The target is a DUF7709 domain-containing protein, possibly a single domain of it: MESKISTQHNQQLAQINQKIIADGETLPSVMLKDGSSVQTGTVATMLHNINLYNAGQRGTVETELELAIPTLFKVGLFDLFVPDEWLSDGNSGRQFVGRKAKEFLANKVNK

The starting antibody Fv, numbered sequentially along each chain, is: VH: QVQLVQSGAEVKKPGASVKVSCKASGYTFTSYALNWVRQAPGQGLEWIGVIVPKNGLTWLDQKFKDRVTITVDKSTSTAYMELSSLRSEDTAVYYCARLVGEESYFDYWGQGTLVTVSS VL: EIVLTQSPATLSLSPGERATLSCRASESLSGTEYNYVNWFQQKPGQPPKLLIHAASELASGVPSRFSGSGSGTDFTLTISSLEPEDFAVYFCQQGYKLPRTFGGGTKVEIK

In silico complex, binder last:
Amino acid sequence: MESKISTQHNQQLAQINQKIIADGETLPSVMLKDGSSVQTGTVATMLHNINLYNAGQRGTVETELELAIPTLFKVGLFDLFVPDEWLSDGNSGRQFVGRKAKEFLANKVNK
Amino acid sequence: QVQLVQSGAEVKKPGASVKVSCKASGYTFTSYALNWVRQAPGQGLEWIGVIVPKNGLTWLDQKFKDRVTITVDKSTSTAYMELSSLRSEDTAVYYCARLVGEESYFDYWGQGTLVTVSS
Amino acid sequence: EIVLTQSPATLSLSPGERATLSCRASESLSGTEYNYVNWFQQKPGQPPKLLIHAASELASGVPSRFSGSGSGTDFTLTISSLEPEDFAVYFCQQGYKLPRTFGGGTKVEIK
């Protein structure tokens, strides 16, 4: 599975991820050993948005969770916790992330 | 069978506090958010706030943020809503309601708790 | 916050007639997966009873004479042929954002 993370994608995540940090703080992007760049704070922001989803927030929360999916794959989150494991009963936000991760994988099918 | 059973009616004086309970049964308590909604006599429905029982996080309507505390006791599968500094306009029936998260709707409601605030 | 405007405020009809109730939202209620509009029936002294969720999905145990439709900002509840037990107040409710909000209600009363 190959995931491509653009500079603009990381800038969108940086803005979204500010919801979990104090005013005046910033979260850097970091370069991985393969030369790619990932936005820090993305897992923490996903956890925050899952809580909002579980409380009943939709709309922007849905799109922000979807935006995180490529970076979550890139950092290996779904290698450790495969998407099907997120579909368990009792946590609707986890289930949403699991569904979107599976959709992301399906969209990588060869043409 | 899912049930939400609320505590009994309360009569309070202005300035007092009231704590309403909502005991859940028939489902995994920590798997669903619980909401509080009130209805003044002859009026519409007004959302107060929500708690996610698994981690205890709450979100409150701005109108209530300084007067309402929502909590849970996971060991008894019970949610609580405490409203302080009561006024006559707080006279209402208070409901708890269970949120179904995927489609974002209330499938089960408590029977309601009448709170009357009078001097 | 999202304002829900219901019309008409009162609908005076006879048993066997068709009832059409409108709910309009101040912003779109369409998420990535659902239209987050719910309909409730309420009779005096009772809690609200769910009729429709996700704009058009019939709740368990609700008679098929009830149906819902709409997307975006405009939603409709229809009762195809009124039964005596259908004379009640009907509320729409949005599940899209916190704070959650309800419409002002439509009273369906016997003519």

All structures and binding changes here come from computational predictions, not measurements.

Problem: What does heavy S31Y, in CDR-H1, do to the starting design?

Solution: It is predicted to strengthen binding. Heavy Ser31 rests against target Gly90, while tyrosine reaches both Gly90 and Asp89. The broad ring probably helps by covering more of this target loop. The variant becomes the working design.

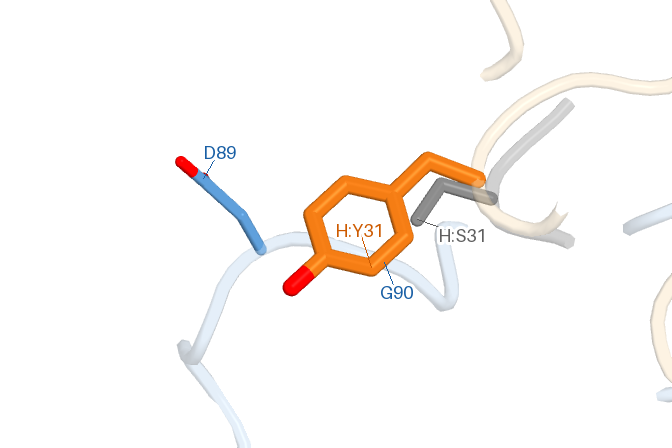
Heavy S31Y beside target Asp89 and Gly90, with the old side chain gray, the new one orange and target residues blue. In every panel, a dashed line is a polar contact in that particular model; only those that persist from model to model count as bonds in the text.

Problem: How does heavy T30V, next door in CDR-H1, compare?

Solution: Predicted binding is about the same. Heavy Thr30 only grazes target Gly90, and valine makes no lasting contact. The threonine hydroxyl seems to contribute little at this edge of the interface, and the substitution is not kept.

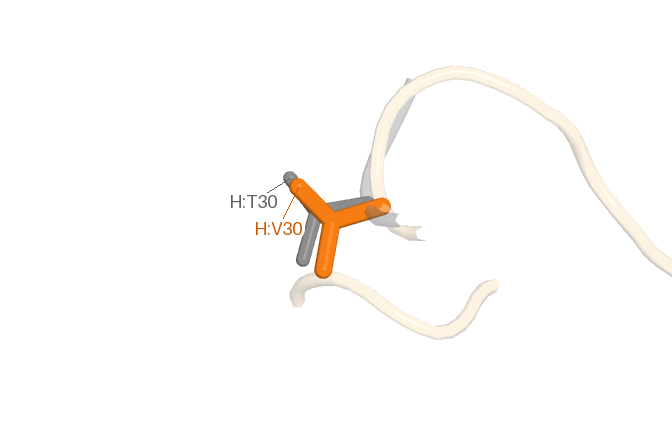
Heavy T30V, with no target residue near enough to be drawn.

Problem: What follows from light L98I, which moves a side-chain branch in CDR-L3?

Solution: The model sees no real change in binding. Both isomers lie against target Ala55 and form a backbone hydrogen bond with target Gln57, so they appear to do the same job. Light Arg100 gains contact with target Gly56, without evident benefit. Leucine stays.

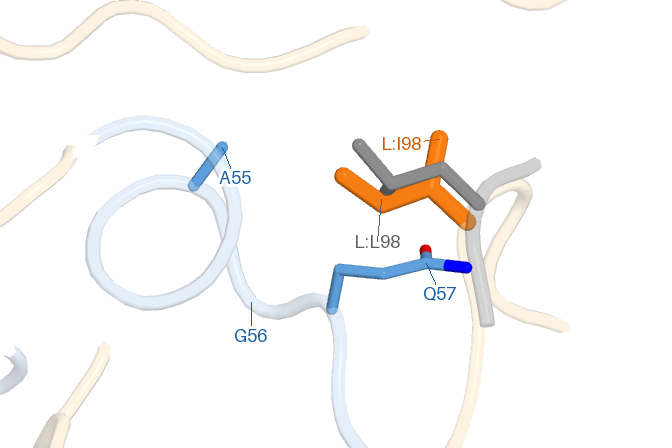
Light L98I with target Ala55, Gly56 and Gln57.

Problem: What is the effect of a smaller ring in CDR-L3, through light Y96H?

Solution: The variant is about as likely to bind, by the model. Like tyrosine, histidine touches target Gly59 and makes a backbone-to-backbone hydrogen bond with target Arg58, suggesting that either ring serves. Light Arg100 loses its hydrogen bond to the backbone of target Gly56 at no apparent cost. The working design keeps tyrosine.

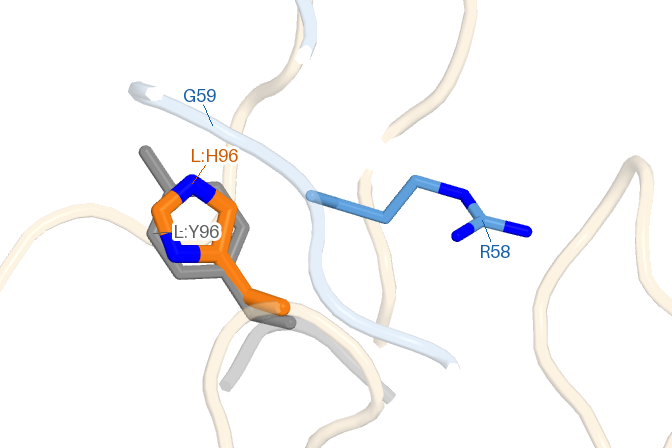
Light Y96H with target Arg58 and Gly59.

Problem: How does the design respond to light R100H, further along CDR-L3?

Solution: Binding is predicted to strengthen. Histidine preserves arginine's hydrogen bond to the backbone of target Gly56 and also settles against that residue, as does light Leu98. Glycine leaves its backbone exposed, and a compact ring may fit there better than a long, charged side chain. The substitution joins heavy S31Y in the working design.

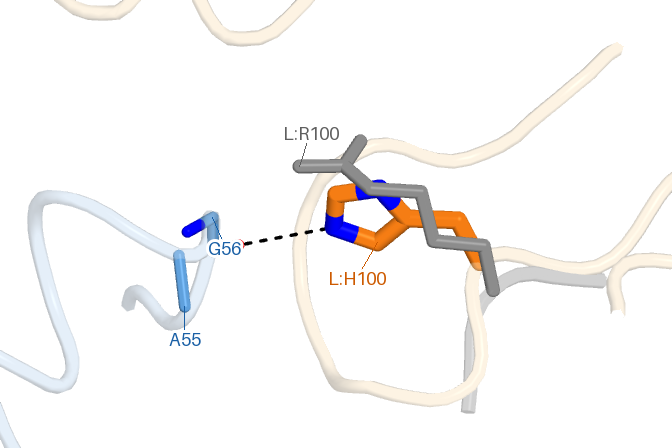
Light R100H with target Ala55 and Gly56.

Problem: What happens when heavy Y31T puts a small polar residue in CDR-H1?

Solution: The model predicts weaker binding. Where tyrosine covers target Asp89 and Gly90, threonine merely brushes Gly90. Light Thr32 also loses a hydrogen bond and packing with target Glu66. Serine and threonine both offer a hydroxyl and both trail tyrosine, so the ring's reach is the likely advantage. Heavy Tyr31 is retained.

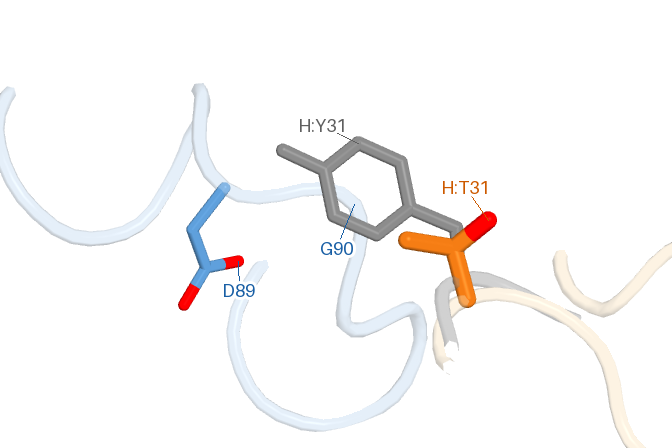
Heavy Y31T with target Asp89 and Gly90.

Problem: What does heavy W59N, trading a large ring for a short amide in CDR-H2, change?

Solution: Predicted binding holds roughly level. Tryptophan lies across Asn51, Leu52 and Ala55 of a target helix, whereas asparagine has no stable contact with the target. The contacts do not explain why this loss is tolerated. Tryptophan remains in the working design.

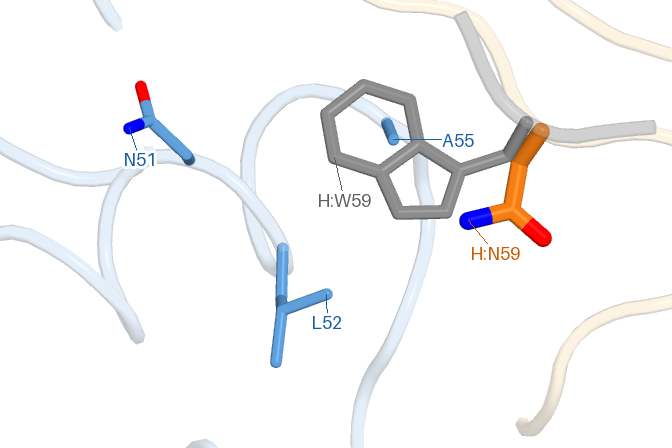
Heavy W59N with target Asn51, Leu52 and Ala55.

Problem: How does heavy V50I, adding a carbon in CDR-H2, fare?

Solution: This variant is less likely to bind, by the model. Valine hardly reaches target Ala55, and isoleucine presses against it. However, heavy Val52 loses its own contact with Ala55, and light Leu98 comes away from target Gly56. The extra bulk may disturb neighbours that already fit, so heavy Val50 stays.

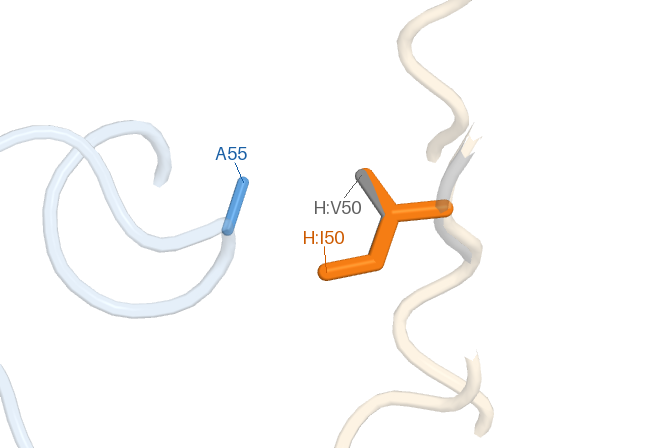
Heavy V50I with target Ala55.

Problem: What comes of an acidic residue in CDR-L3, through light Y96D?

Solution: It is predicted to weaken binding. The backbone hydrogen bond with target Arg58 survives, but aspartate gives up tyrosine's contact with target Gly59 and brings a negative charge near target Glu62. Light Thr32 also parts from target Glu66. Since histidine is tolerated here, charge repulsion and the missing ring are plausible causes. The substitution is dropped.

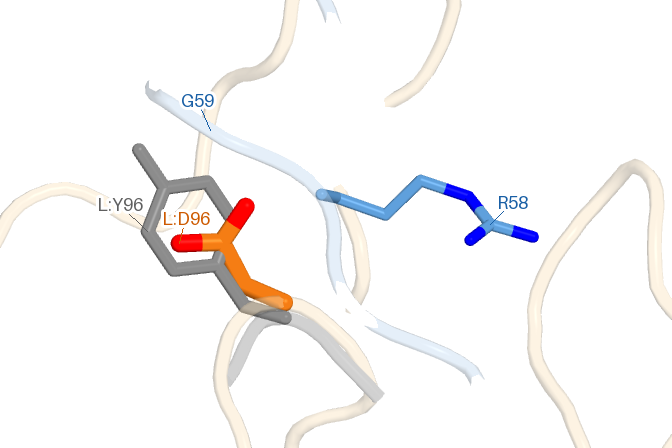
Light Y96D with target Arg58 and Gly59.

Problem: What does heavy L57N, a polar replacement of similar size in CDR-H2, do?

Solution: Modelled binding is essentially unchanged. Leucine leans on target Asn51, while asparagine finds no consistent partner, which suggests that this contact adds little on its own. The working design keeps heavy Leu57.

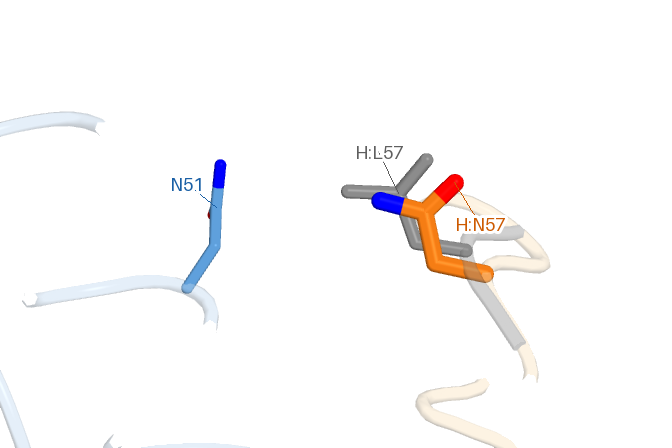
Heavy L57N with target Asn51.

Problem: What results from heavy V52L, a longer hydrophobic side chain in CDR-H2?

Solution: The variant is more likely to bind, by the model. Valine meets target Asn54 and Ala55, and leucine extends this contact to Asn51, probably fitting the helix face more fully. Light Thr32 loses its contacts with target Glu66, and light Leu98 its contact with target Gly56. Those same losses accompany earlier setbacks, so they are unlikely to explain them alone. Heavy Leu52 enters the working design.

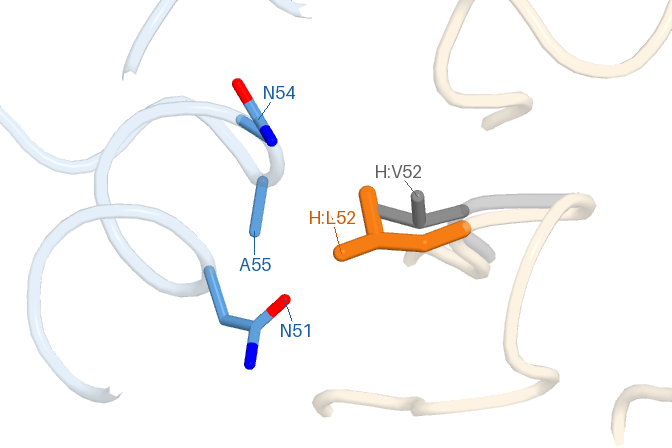
Heavy V52L with target Asn51, Asn54 and Ala55.

Problem: How does heavy L52A, leaving only a methyl group at that position, compare?

Solution: Binding is predicted to weaken. Alanine keeps none of leucine's steady contacts with target Asn51, Asn54 and Ala55, and light Tyr96 no longer packs against target Arg58. Leucine outperforms both valine and alanine, apparently because it is long enough to span this surface, and it is retained.

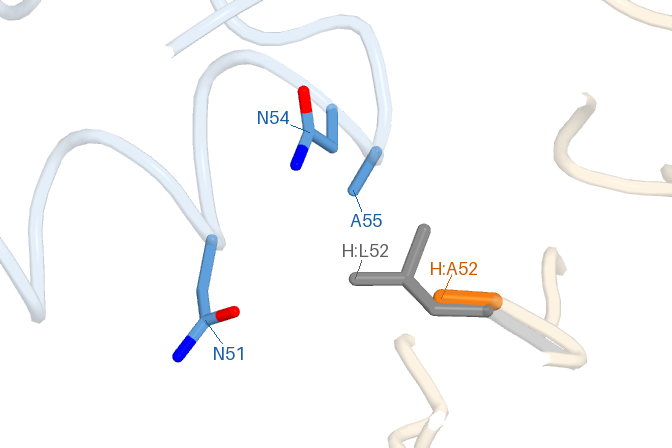
Heavy L52A with target Asn51, Asn54 and Ala55.

Problem: What is the effect of a positive charge in CDR-L1, through light T32R?

Solution: The predicted strength of binding stays about the same. Arginine keeps threonine's packing and backbone hydrogen bond with target Glu62, but exchanges the side-chain hydrogen bond to Glu62 for a salt bridge with target Glu66. Light Leu98 also regains contact with target Gly56. The gains and the loss may simply balance, and threonine stays.

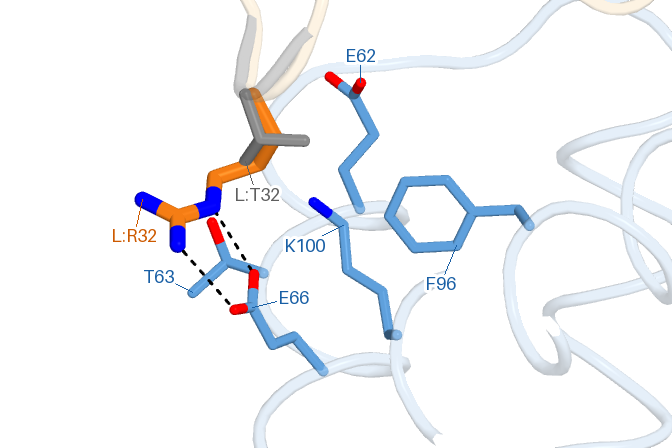
Light T32R with target Glu62, Thr63, Glu66, Phe96 and Lys100.

Problem: What does light L98W, placing a large aromatic ring in CDR-L3, bring?

Solution: By the model, the variant is no more or less likely to bind. Tryptophan retains leucine's contact with target Ala55 and its backbone hydrogen bond to target Gln57. It adds packing against target Leu52 and Gln57 and a hydrogen bond to the Ala55 backbone. Heavy Val50 and Leu99 also meet Ala55, and light Glu33 is no longer close to the like charge of target Glu62. The contacts leave the lack of gain unexplained, and the substitution is not adopted.

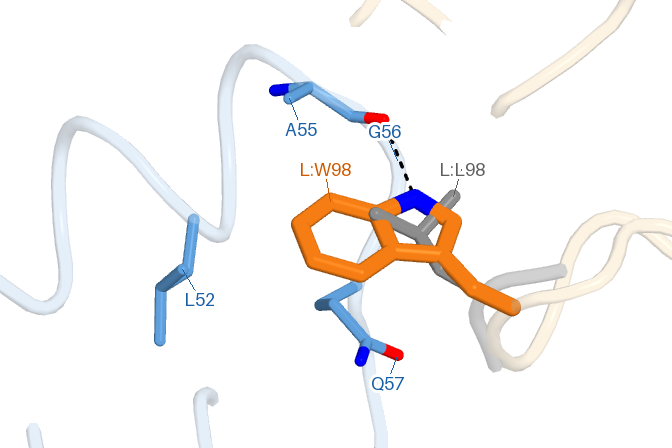
Light L98W with target Leu52, Ala55, Gly56 and Gln57.

The best design overall carries heavy S31Y, heavy V52L and light R100H. It has a confidently modelled interface and is predicted to bind far better than the starting design.

Its sequence is: VH: QVQLVQSGAEVKKPGASVKVSCKASGYTFTYYALNWVRQAPGQGLEWIGVILPKNGLTWLDQKFKDRVTITVDKSTSTAYMELSSLRSEDTAVYYCARLVGEESYFDYWGQGTLVTVSS VL: EIVLTQSPATLSLSPGERATLSCRASESLSGTEYNYVNWFQQKPGQPPKLLIHAASELASGVPSRFSGSGSGTDFTLTISSLEPEDFAVYFCQQGYKLPHTFGGGTKVEIK

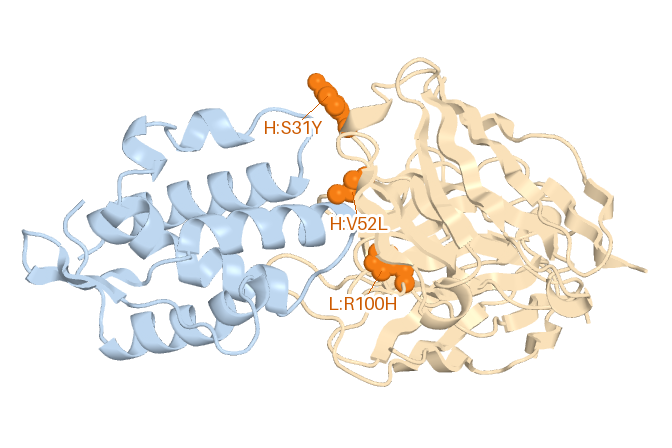
The final complex, with the target pale blue, the binder pale orange and side chains that differ from the start as orange spheres.

For this target, the predictions favor side chains that fit closely against its helix and loop surfaces. They favor a large ring at heavy 31 over target Asp89 and Gly90, leucine at heavy 52 across target Asn51, Asn54 and Ala55, and histidine at light 100 to both touch and hydrogen-bond with target Gly56. Light 96 suits tyrosine or histidine beside target Arg58 and Gly59. Light 98 accepts hydrophobic residues of varied size, each keeping the backbone bond to target Gln57, and light 32 accepts threonine or arginine at target Glu62.

Other polar contacts persist, though no substitution tests them. Heavy Asn55 hydrogen-bonds with target Asn51, the heavy Gly101 backbone with target Arg58, and light Tyr36 with target Glu62, while light Glu33 forms salt bridges with target Arg99 and Lys100.

The predictions argue against small residues at heavy 31 and 52, the extra bulk of isoleucine at heavy 50, and an acidic residue at light 96, near target Glu62. Contacts alone are an unreliable guide, since adding them at light 98 or removing them at heavy 57 or 59 leaves predicted binding about where it was.